The target was a PTS EIIA type-4 domain-containing protein from Aeromonas, possibly represented by just one domain. Its site was a largely helical surface, with hydrophobic side chains bordered by acidic ones. The binder was a 90-residue minibinder.

Target sequence: MEILLISHDGIASGAKKSAELILGPQENLHVIELTAVGGVGGFATKLIQYISSKITTSQNIIIISDLKNGSPYNTAVSYIINNDLADKVSLLTGMNLNMVLETIMLDGDSVTGIELNTVIGTAIDGISMMQPSDYNTAISTGDE

Starting binder sequence: SRAFELAKRLTGILRKFGFGKGSAPLMASIKVYQMMVGLADPADVRRFVLDFARENRPPNISERDLREFERRLDAVLDDIAEYIREEAAQ

Predicted starting complex, target first:
């Protein structure tokens, strides 16, 4: 199993750094970012080179993108669809650290829609607003 | 690494049998990984995992599935304990 993080400049590399701080170095975790210098063309070239090099040696490539319908996402969708790669390449979007960590923890021998739905569920569970009531204080409730 | 593969086995067992919702199995497995690699206190790793399993037991789990879960959980916990003992002997 190969994991590719794609994003606008900074998000994917930050997520890789944070994930490896928590879980140690991950040899199957790579990053390709859209930069102002490289532009969409430079991004697309790197993406194609990565997928082409990994598709011959891996049964599963999981791509996680930062922004649905952003240029990294759209470039990946176009390449996957135009080359009939959907059986080997999965594309997730809405990257957060929970999504990245759960993907790293998958068993690489068998990645199915069930495991990817679990990844999405973990990502969503990590998105909330702090509620003060979650942190109970020792104050009178009026029951006494 | 061996610690990472043990943490993945633990996550897989918890997920397969439905122990924990949302991010809870991931968070438990990360804690156990940290205990194995010296980023957290490794004392009572087995109790930590058994407490998690008790608090997150699926309400409708069959007796057959519960027994299989317990066998797999005990096996991975034995391997985790062995890893921690071996690292402490270094």
């Amino acid at each position: 199993m190969e994991i590719l993080l794609i994003s606008h400049d900074g998000i994917a590399s930050g997520a890789k750094k944070s994930a490896e701080l928590i879980l140690g170095p991950q040899e199957n975790l790579h990053v390709i970012e859209l930069t102002a210098v490289g532009g969409v063309g430079g991004f697309a070239t790197k993406l194609i080179q990565y997928i082409s090099s990994k598709i011959t040696t891996s049964q599963n490539i999981i791509i996680i993108s930062d922004l649905k319908n952003g240029s990294p996402y759209n470039t990946a969708v176009s390449y996957i669809i135009n080359n009939d790669l959907a059986d080997k390449v999965s594309l997730l979007t809405g990257m957060n650290l929970n999504m990245v960590l759960e993907t790293i923890m998958l068993d690489g021998d068998s990645v199915t829609g069930i495991e990817l739905n679990t990844v999405i569920g973990t990502a969503i569970d990590g998105i909330s607003m702090m509620q003060p009531s979650d942190y109970n204080t020792a104050i009178s409730t009026g029951d006494e | 690494s061996r610690a990472f593969e043990l943490a993945k086995r633990l996550t897989g067992i918890l997920r397969k049998f439905g122990f924990g919702k949302g991010s809870a199995p991931l968070m438990a497995s990360i804690k156990v990984y940290q205990m194995m690699v010296g980023l957290a206190d490794p004392a009572d790793v087995r109790r930590f995992v058994l407490d998690f399993a008790r608090e997150n037991r699926p309400p409708n789990i069959s007796e057959r599935d519960l027994r299989e879960f317990e066998r797999r959980l005990d096996a991975v916990l034995d391997d985790i304990a062995e890893y921690i003992r071996e690292e402490a002997a270094q």

The structures and outcomes described here are unverified predictions from a model, not measurements.

At the start, the binder's first helix laid F4, K8 and T11 against target M105, while its R15 formed a salt bridge with target E102. From the second helix, binder S23 hydrogen-bonded to target D125, L26 lay against target L101, E102 and M105, and I30 and Y33 met target I22 and L23, respectively. Each candidate was made from, and compared with, the best design so far, called the template.

The first candidate carried A to M at position 7 and I to V at position 30, and was predicted to fall far short of the template. Binder A7 had grazed target M105, and I30 had rested against target I22. The model could not place the variant reliably, so neither the added bulk nor the shortened side chain could be singled out.

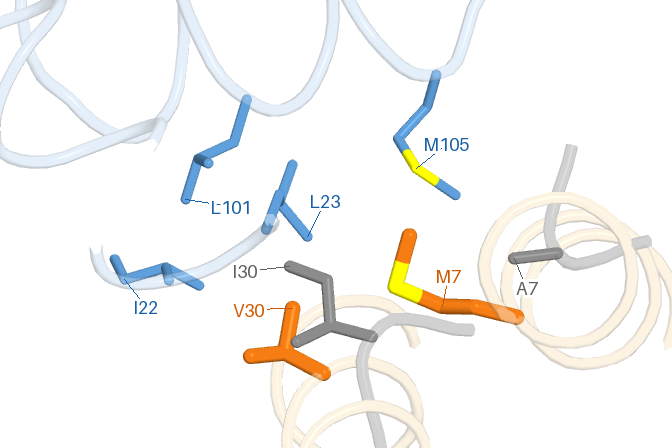
A7M and I30V near target I22, L23, L101 and M105, with old side chains gray, new ones orange and target residues blue. Here and below, any dashes link polar atoms that lie close in one sampled model; only those that persist from model to model count as bonds in the text.

Introduced into the template, S to Y at position 23 produced a large loss in predicted binding. The serine had sat against target D125, hydrogen-bonding through both side chain and backbone. With tyrosine, no dependable complex emerged, which suggested too little room for an aromatic ring.

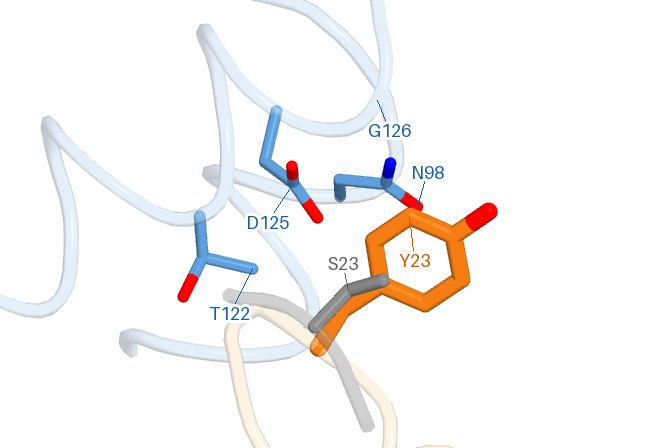
S23Y beside target N98, T122 and D125.

The variant with A to I at position 7 and K to L at position 8 was predicted to bind about as well as the template. Binder I7 pressed more fully against target M105, and binder L26 gained contact with target N98. L8 still met M105 but could not make lysine's hydrogen bond to the backbone of target L106. Gains and losses may have cancelled, and the template was kept.

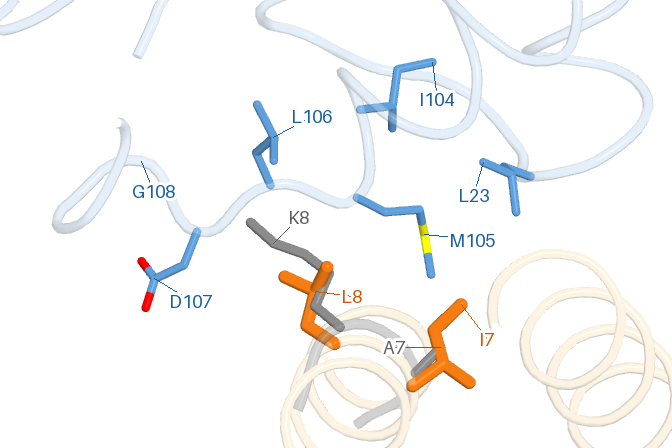
A7I and K8L near target I104, M105 and L106.

Compared with the template, Y to F at position 33 produced tighter predicted binding. Removing the hydroxyl cost a hydrogen bond to the backbone of target L23, but the ring still lay against that leucine. A buried polar group must give up its water, and this bond perhaps had not repaid the cost. The candidate became the template.

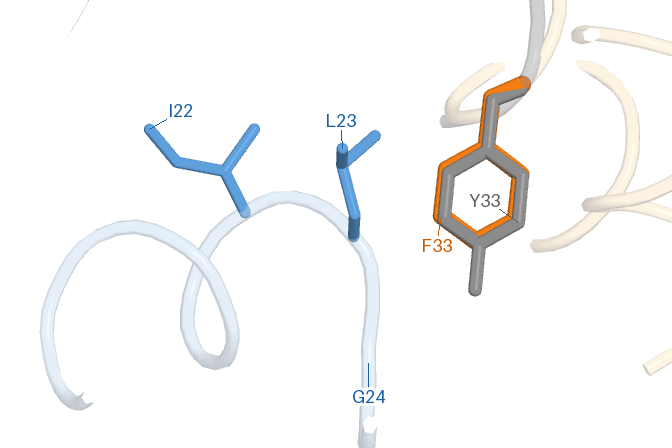
Y33F beside target I22, L23 and G24.

The next pair, K to R at position 8 and S to F at position 29, greatly underperformed the template in the model. Binder R8 formed a salt bridge with target D107 and hydrogen-bonded to the backbone of M105, while F29 leaned on M105, which serine had only brushed. Elsewhere, binder R15 and G22 lost their hydrogen bonds to target T122, and L26 left target E102. The new contacts apparently came at the expense of the wider fit.

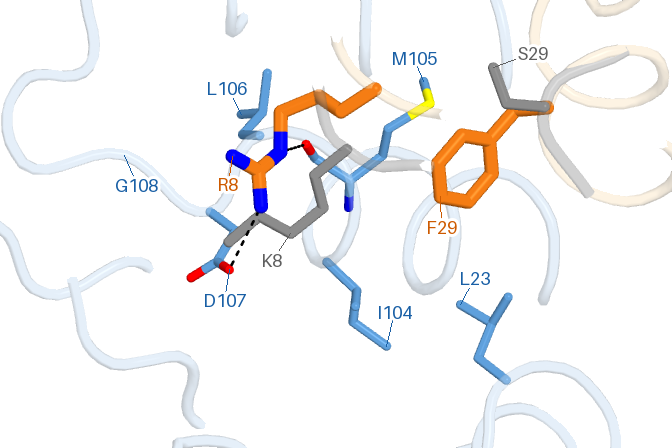
K8R and S29F near target M105, L106 and D107.

Introduced into the template, R to D at position 85 produced essentially no change in predicted binding. Neither residue, on the binder's fourth helix, made lasting contact with the target, which probably explained why reversing the charge mattered so little. The substitution was not retained.

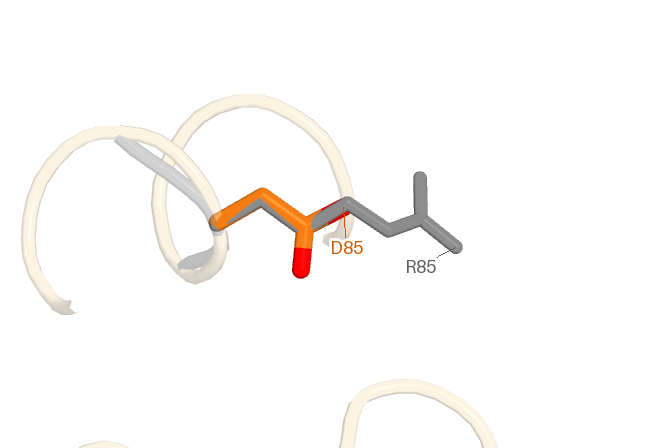
R85D, with no target residue near enough to be drawn.

The variant with S to D at position 23 was predicted to bind more weakly. The aspartate kept the backbone hydrogen bond to target D125 and added a bond to target N98, but it placed a negative charge beside D125. Repulsion likely outweighed the new bond. Binder F4 also lost contact with target L23.

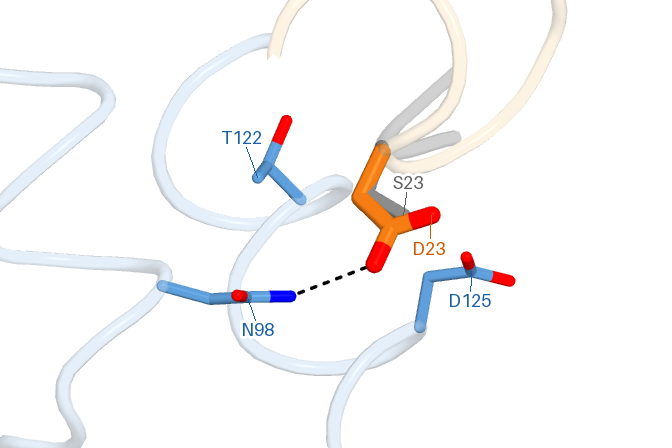
S23D beside target N98, T122 and D125.

On its own, A to I at position 7 produced far looser predicted binding than the template. Where alanine had lightly touched target M105, isoleucine left the binding arrangement uncertain. The same substitution had been tolerated alongside L8, before F33 was introduced, so its effect seemed to depend on context. The contacts did not reveal why.

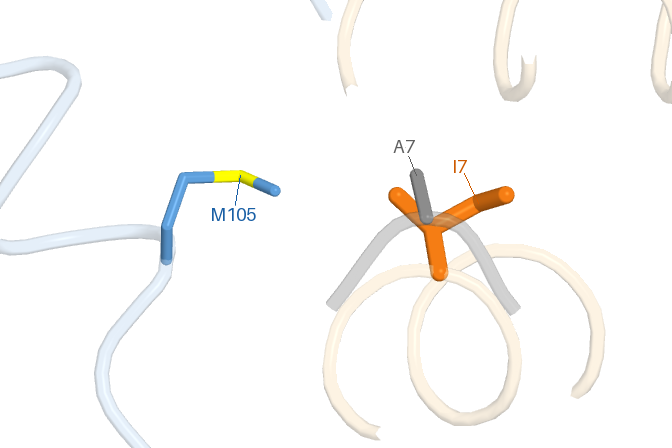
A7I beside target M105.

A candidate combining S to E at position 23 with I to K at position 30 stood far below the template in predicted binding. No trustworthy complex was obtained. Glutamate would have brought like charge toward target D125, and lysine would have put a charge where isoleucine met hydrophobic target I22. Either could have been responsible.

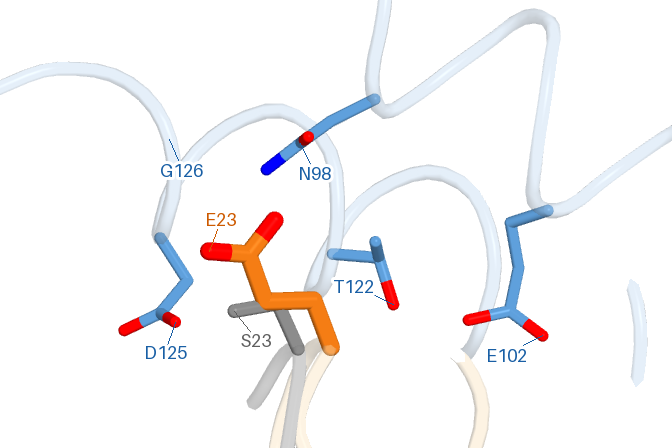
S23E near target N98, T122 and D125, with the variant laid onto the earlier design's pose.

Introduced together, F to M at position 4 and K to A at position 8 produced a large loss in modelled binding. Binder M4 kept phenylalanine's contacts with target L23, I104 and M105, but not Q26. A8 scarcely reached M105 and lacked the hydrogen bond to the backbone of target L106. Binder A7 settled against M105, while S23 lost its side-chain bond and close fit to target D125, suggesting a shift across the interface.

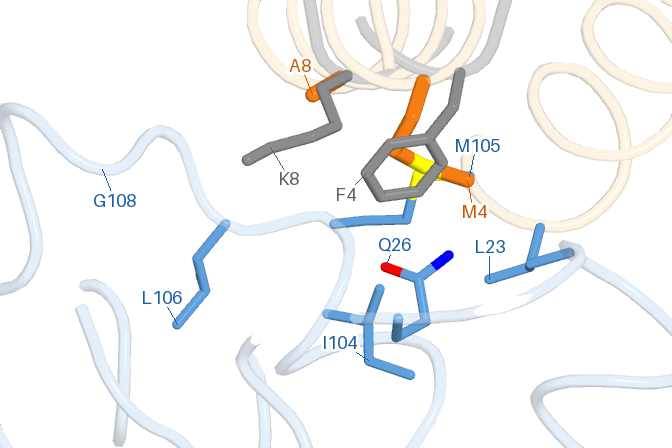
F4M and K8A near target L23, Q26, I104 and M105.

The variant with L to E at position 26 was predicted to bind far more weakly. Leucine had rested against target L101 and E102 at the center of the site, and with glutamate the model found no convincing placement. A carboxylate there would probably have been both shielded from water and repelled by E102.

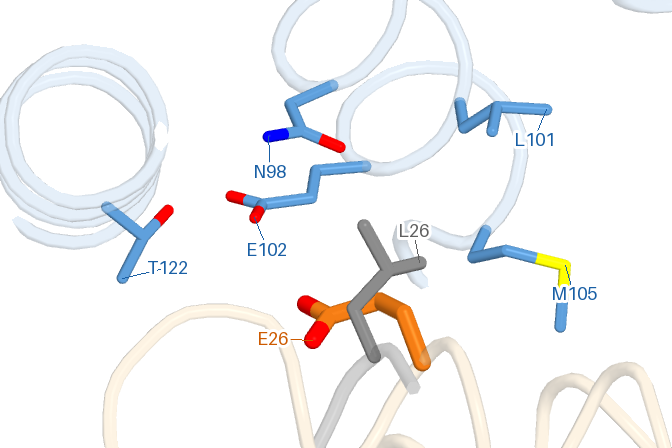
L26E near target L101, E102 and M105.

Compared with the template, F to L at position 4 with S to A at position 23 produced tighter predicted binding. Binder L4 only skimmed target L23, Q26 and M105, where phenylalanine had made fuller contact. A23 gave up the hydroxyl's bond to target D125 but kept the backbone bond and close fit. Alanine's preference for helices may have helped, although the contacts did not explain the gain and neither substitution was tested alone. Both entered the template.

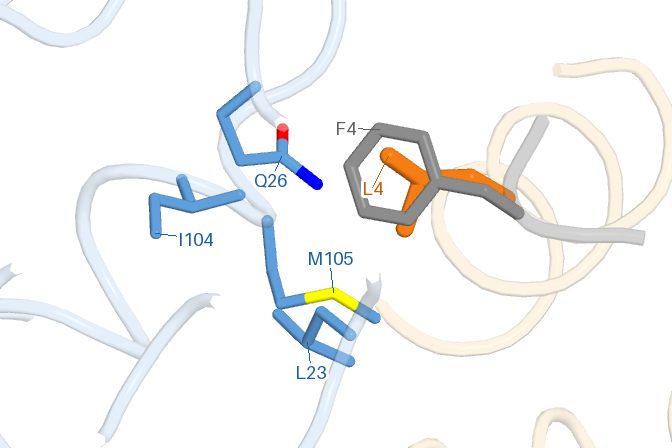
F4L beside target L23, Q26, I104 and M105.

The set of S to D at position 29 and I to M at position 30 fell far behind the template in the prediction. Binder S29 had just reached target M105, and I30 had fitted against target I22 and L101. The variant could not be positioned with confidence. A charge near methionine or the loss of isoleucine's branched shape might have disturbed this hydrophobic patch.

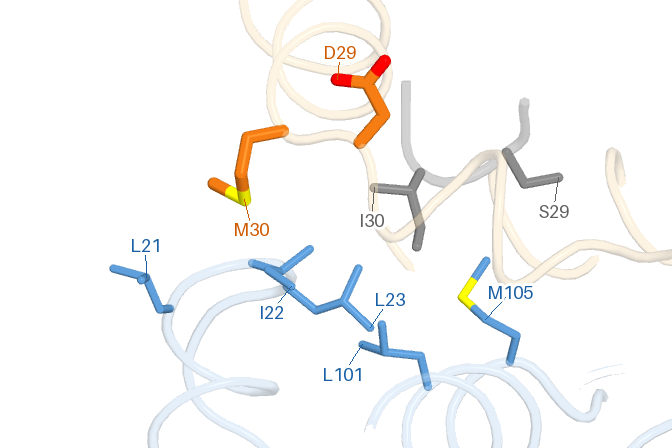
S29D and I30M near target I22, L101 and M105, with the variant laid onto the earlier design's pose.

Introduced into the template, G to S at position 22 and F to N at position 33 produced a steep drop in predicted binding. The glycine, in the loop before the second helix, had lain lightly against target T122 and D125, and the phenylalanine had covered target L23. No reliable complex remained. Serine may have strained the loop, or the small, polar asparagine may have left the leucine uncovered.

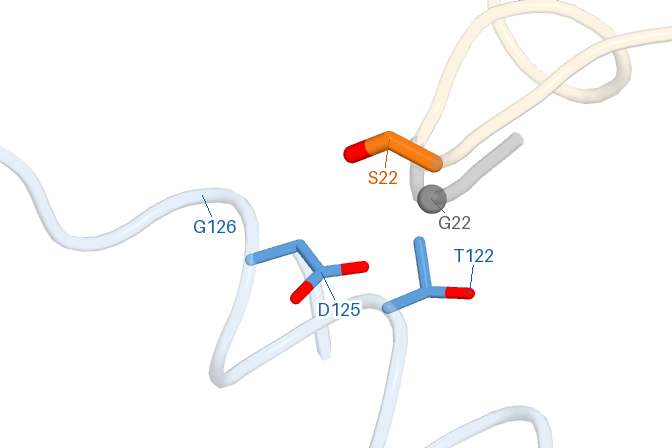
G22S near target T122, D125 and G126.

The variant with E to L at position 5 was predicted to bind much like the template. The glutamate, on the first helix, had been close to the like charge of target D107, whereas leucine made no persistent contact. That repulsion was presumably weak, and the template stayed unchanged.

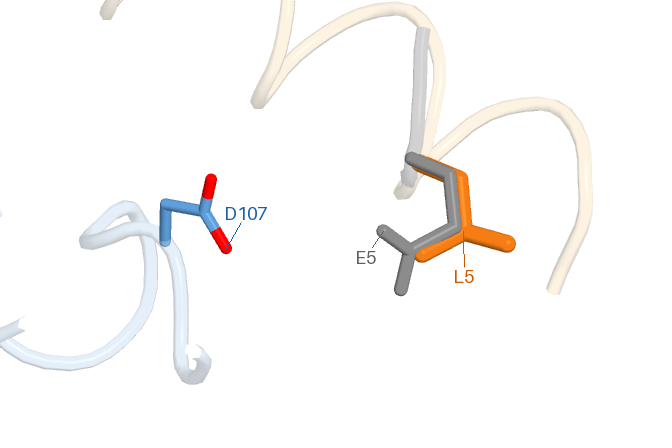
E5L near target D107.

Compared with the template, T to H at position 11 with M to F at position 27 produced tighter predicted binding. Threonine had made only glancing contact with target E102 and M105. The longer histidine lay against M105 and hydrogen-bonded to both its backbone and E102. Binder F27 brushed target N98 and E144, where methionine had made no stable contact. Histidine offered a plausible explanation, but its share was not isolated. The pair was carried forward.

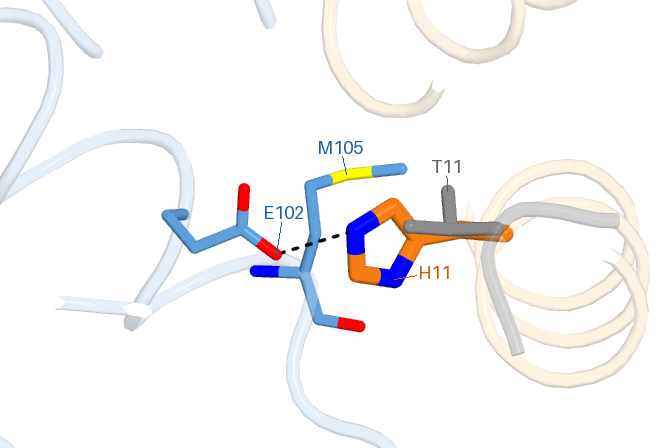
T11H beside target E102 and M105.

The substitution of L to I at position 26 underperformed the template in the model. Isoleucine still met target E102 and M105 but no longer lay against L101. The two side chains are the same size, so branching nearer the backbone probably gave a poorer fit.

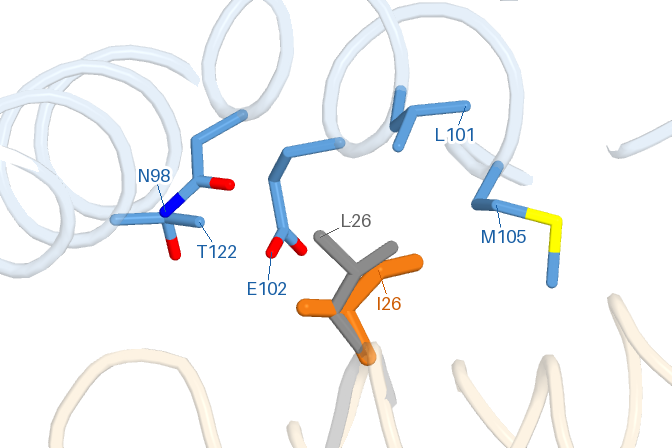
L26I near target L101, E102 and M105.

Introduced into the template, I to E at position 30 produced a large loss in predicted binding. Glutamate stayed against target I22 but lost isoleucine's contact with L101. These hydrophobic neighbors offered a carboxylate no partner, so the charge was likely costly to bury.

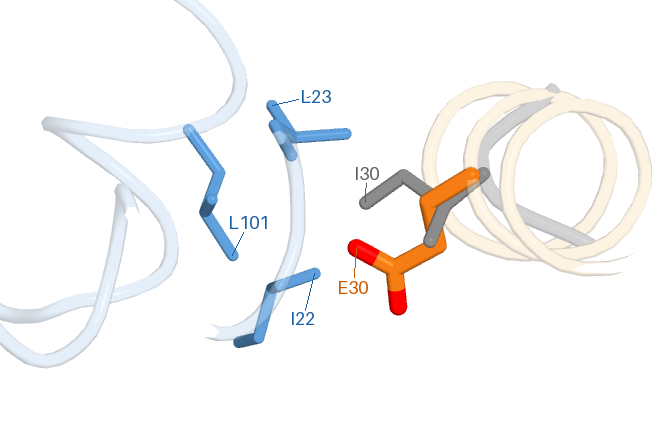
I30E near target I22, L23 and L101.

The variant with L to S at position 26 was predicted to bind far more weakly. Serine hydrogen-bonded to target E102 but gave up leucine's packing against L101, E102 and M105. Binder I30 traded target I22 for M105, and A23 lost its backbone bond to target D125. A small polar group seemed unable to hold the second helix in place.

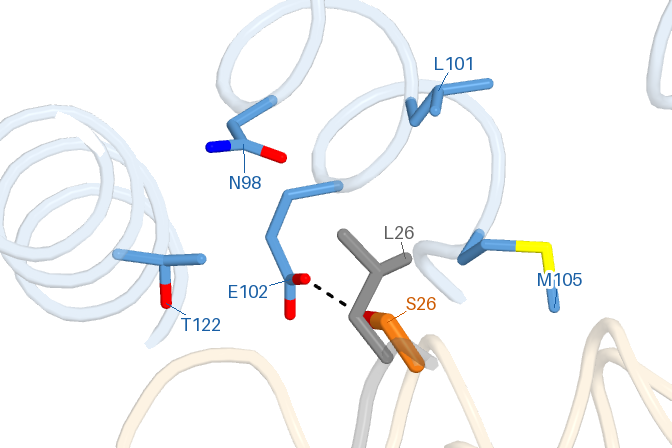
L26S near target L101, E102 and M105.

The best design overall carried F to L at position 4, T to H at position 11, S to A at position 23, M to F at position 27 and Y to F at position 33. It was predicted to bind far better than the starting design, with a confidently modelled interface.

Final binder sequence: SRALELAKRLHGILRKFGFGKGAAPLFASIKVFQMMVGLADPADVRRFVLDFARENRPPNISERDLREFERRLDAVLDDIAEYIREEAAQ

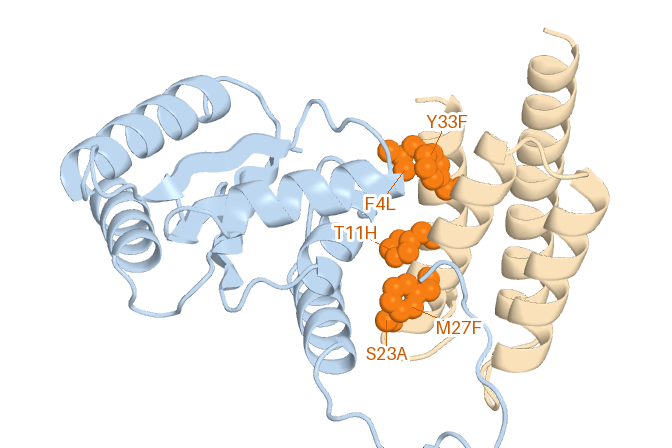
The final complex, with the target pale blue, the binder pale orange and side chains that differ from the start as orange spheres.

Taken together, the predictions favored a hydrophobic center on the binder's second helix. Leucine at position 26 fitted target L101, E102 and M105, isoleucine at position 30 met I22 and L101, and phenylalanine at position 33 covered L23. Position 23 favored a small, uncharged residue whose backbone could hydrogen-bond to target D125.

On the first helix, the favored side chains combined packing with polar bonds. Binder H11 engaged target E102 and M105, and K8 lay along target M105 and D107 while bonding to the backbone of I104. Binder R15, which was never varied, paired with target E102 and contacted T118 and T122.

The predictions argued against acidic residues at binder positions 23, 26 and 30, a large ring at position 23, and even modest reshaping of L26. Extra bulk at position 7 was risky, and new hydrogen bonds or salt bridges did not compensate when the surrounding fit was lost.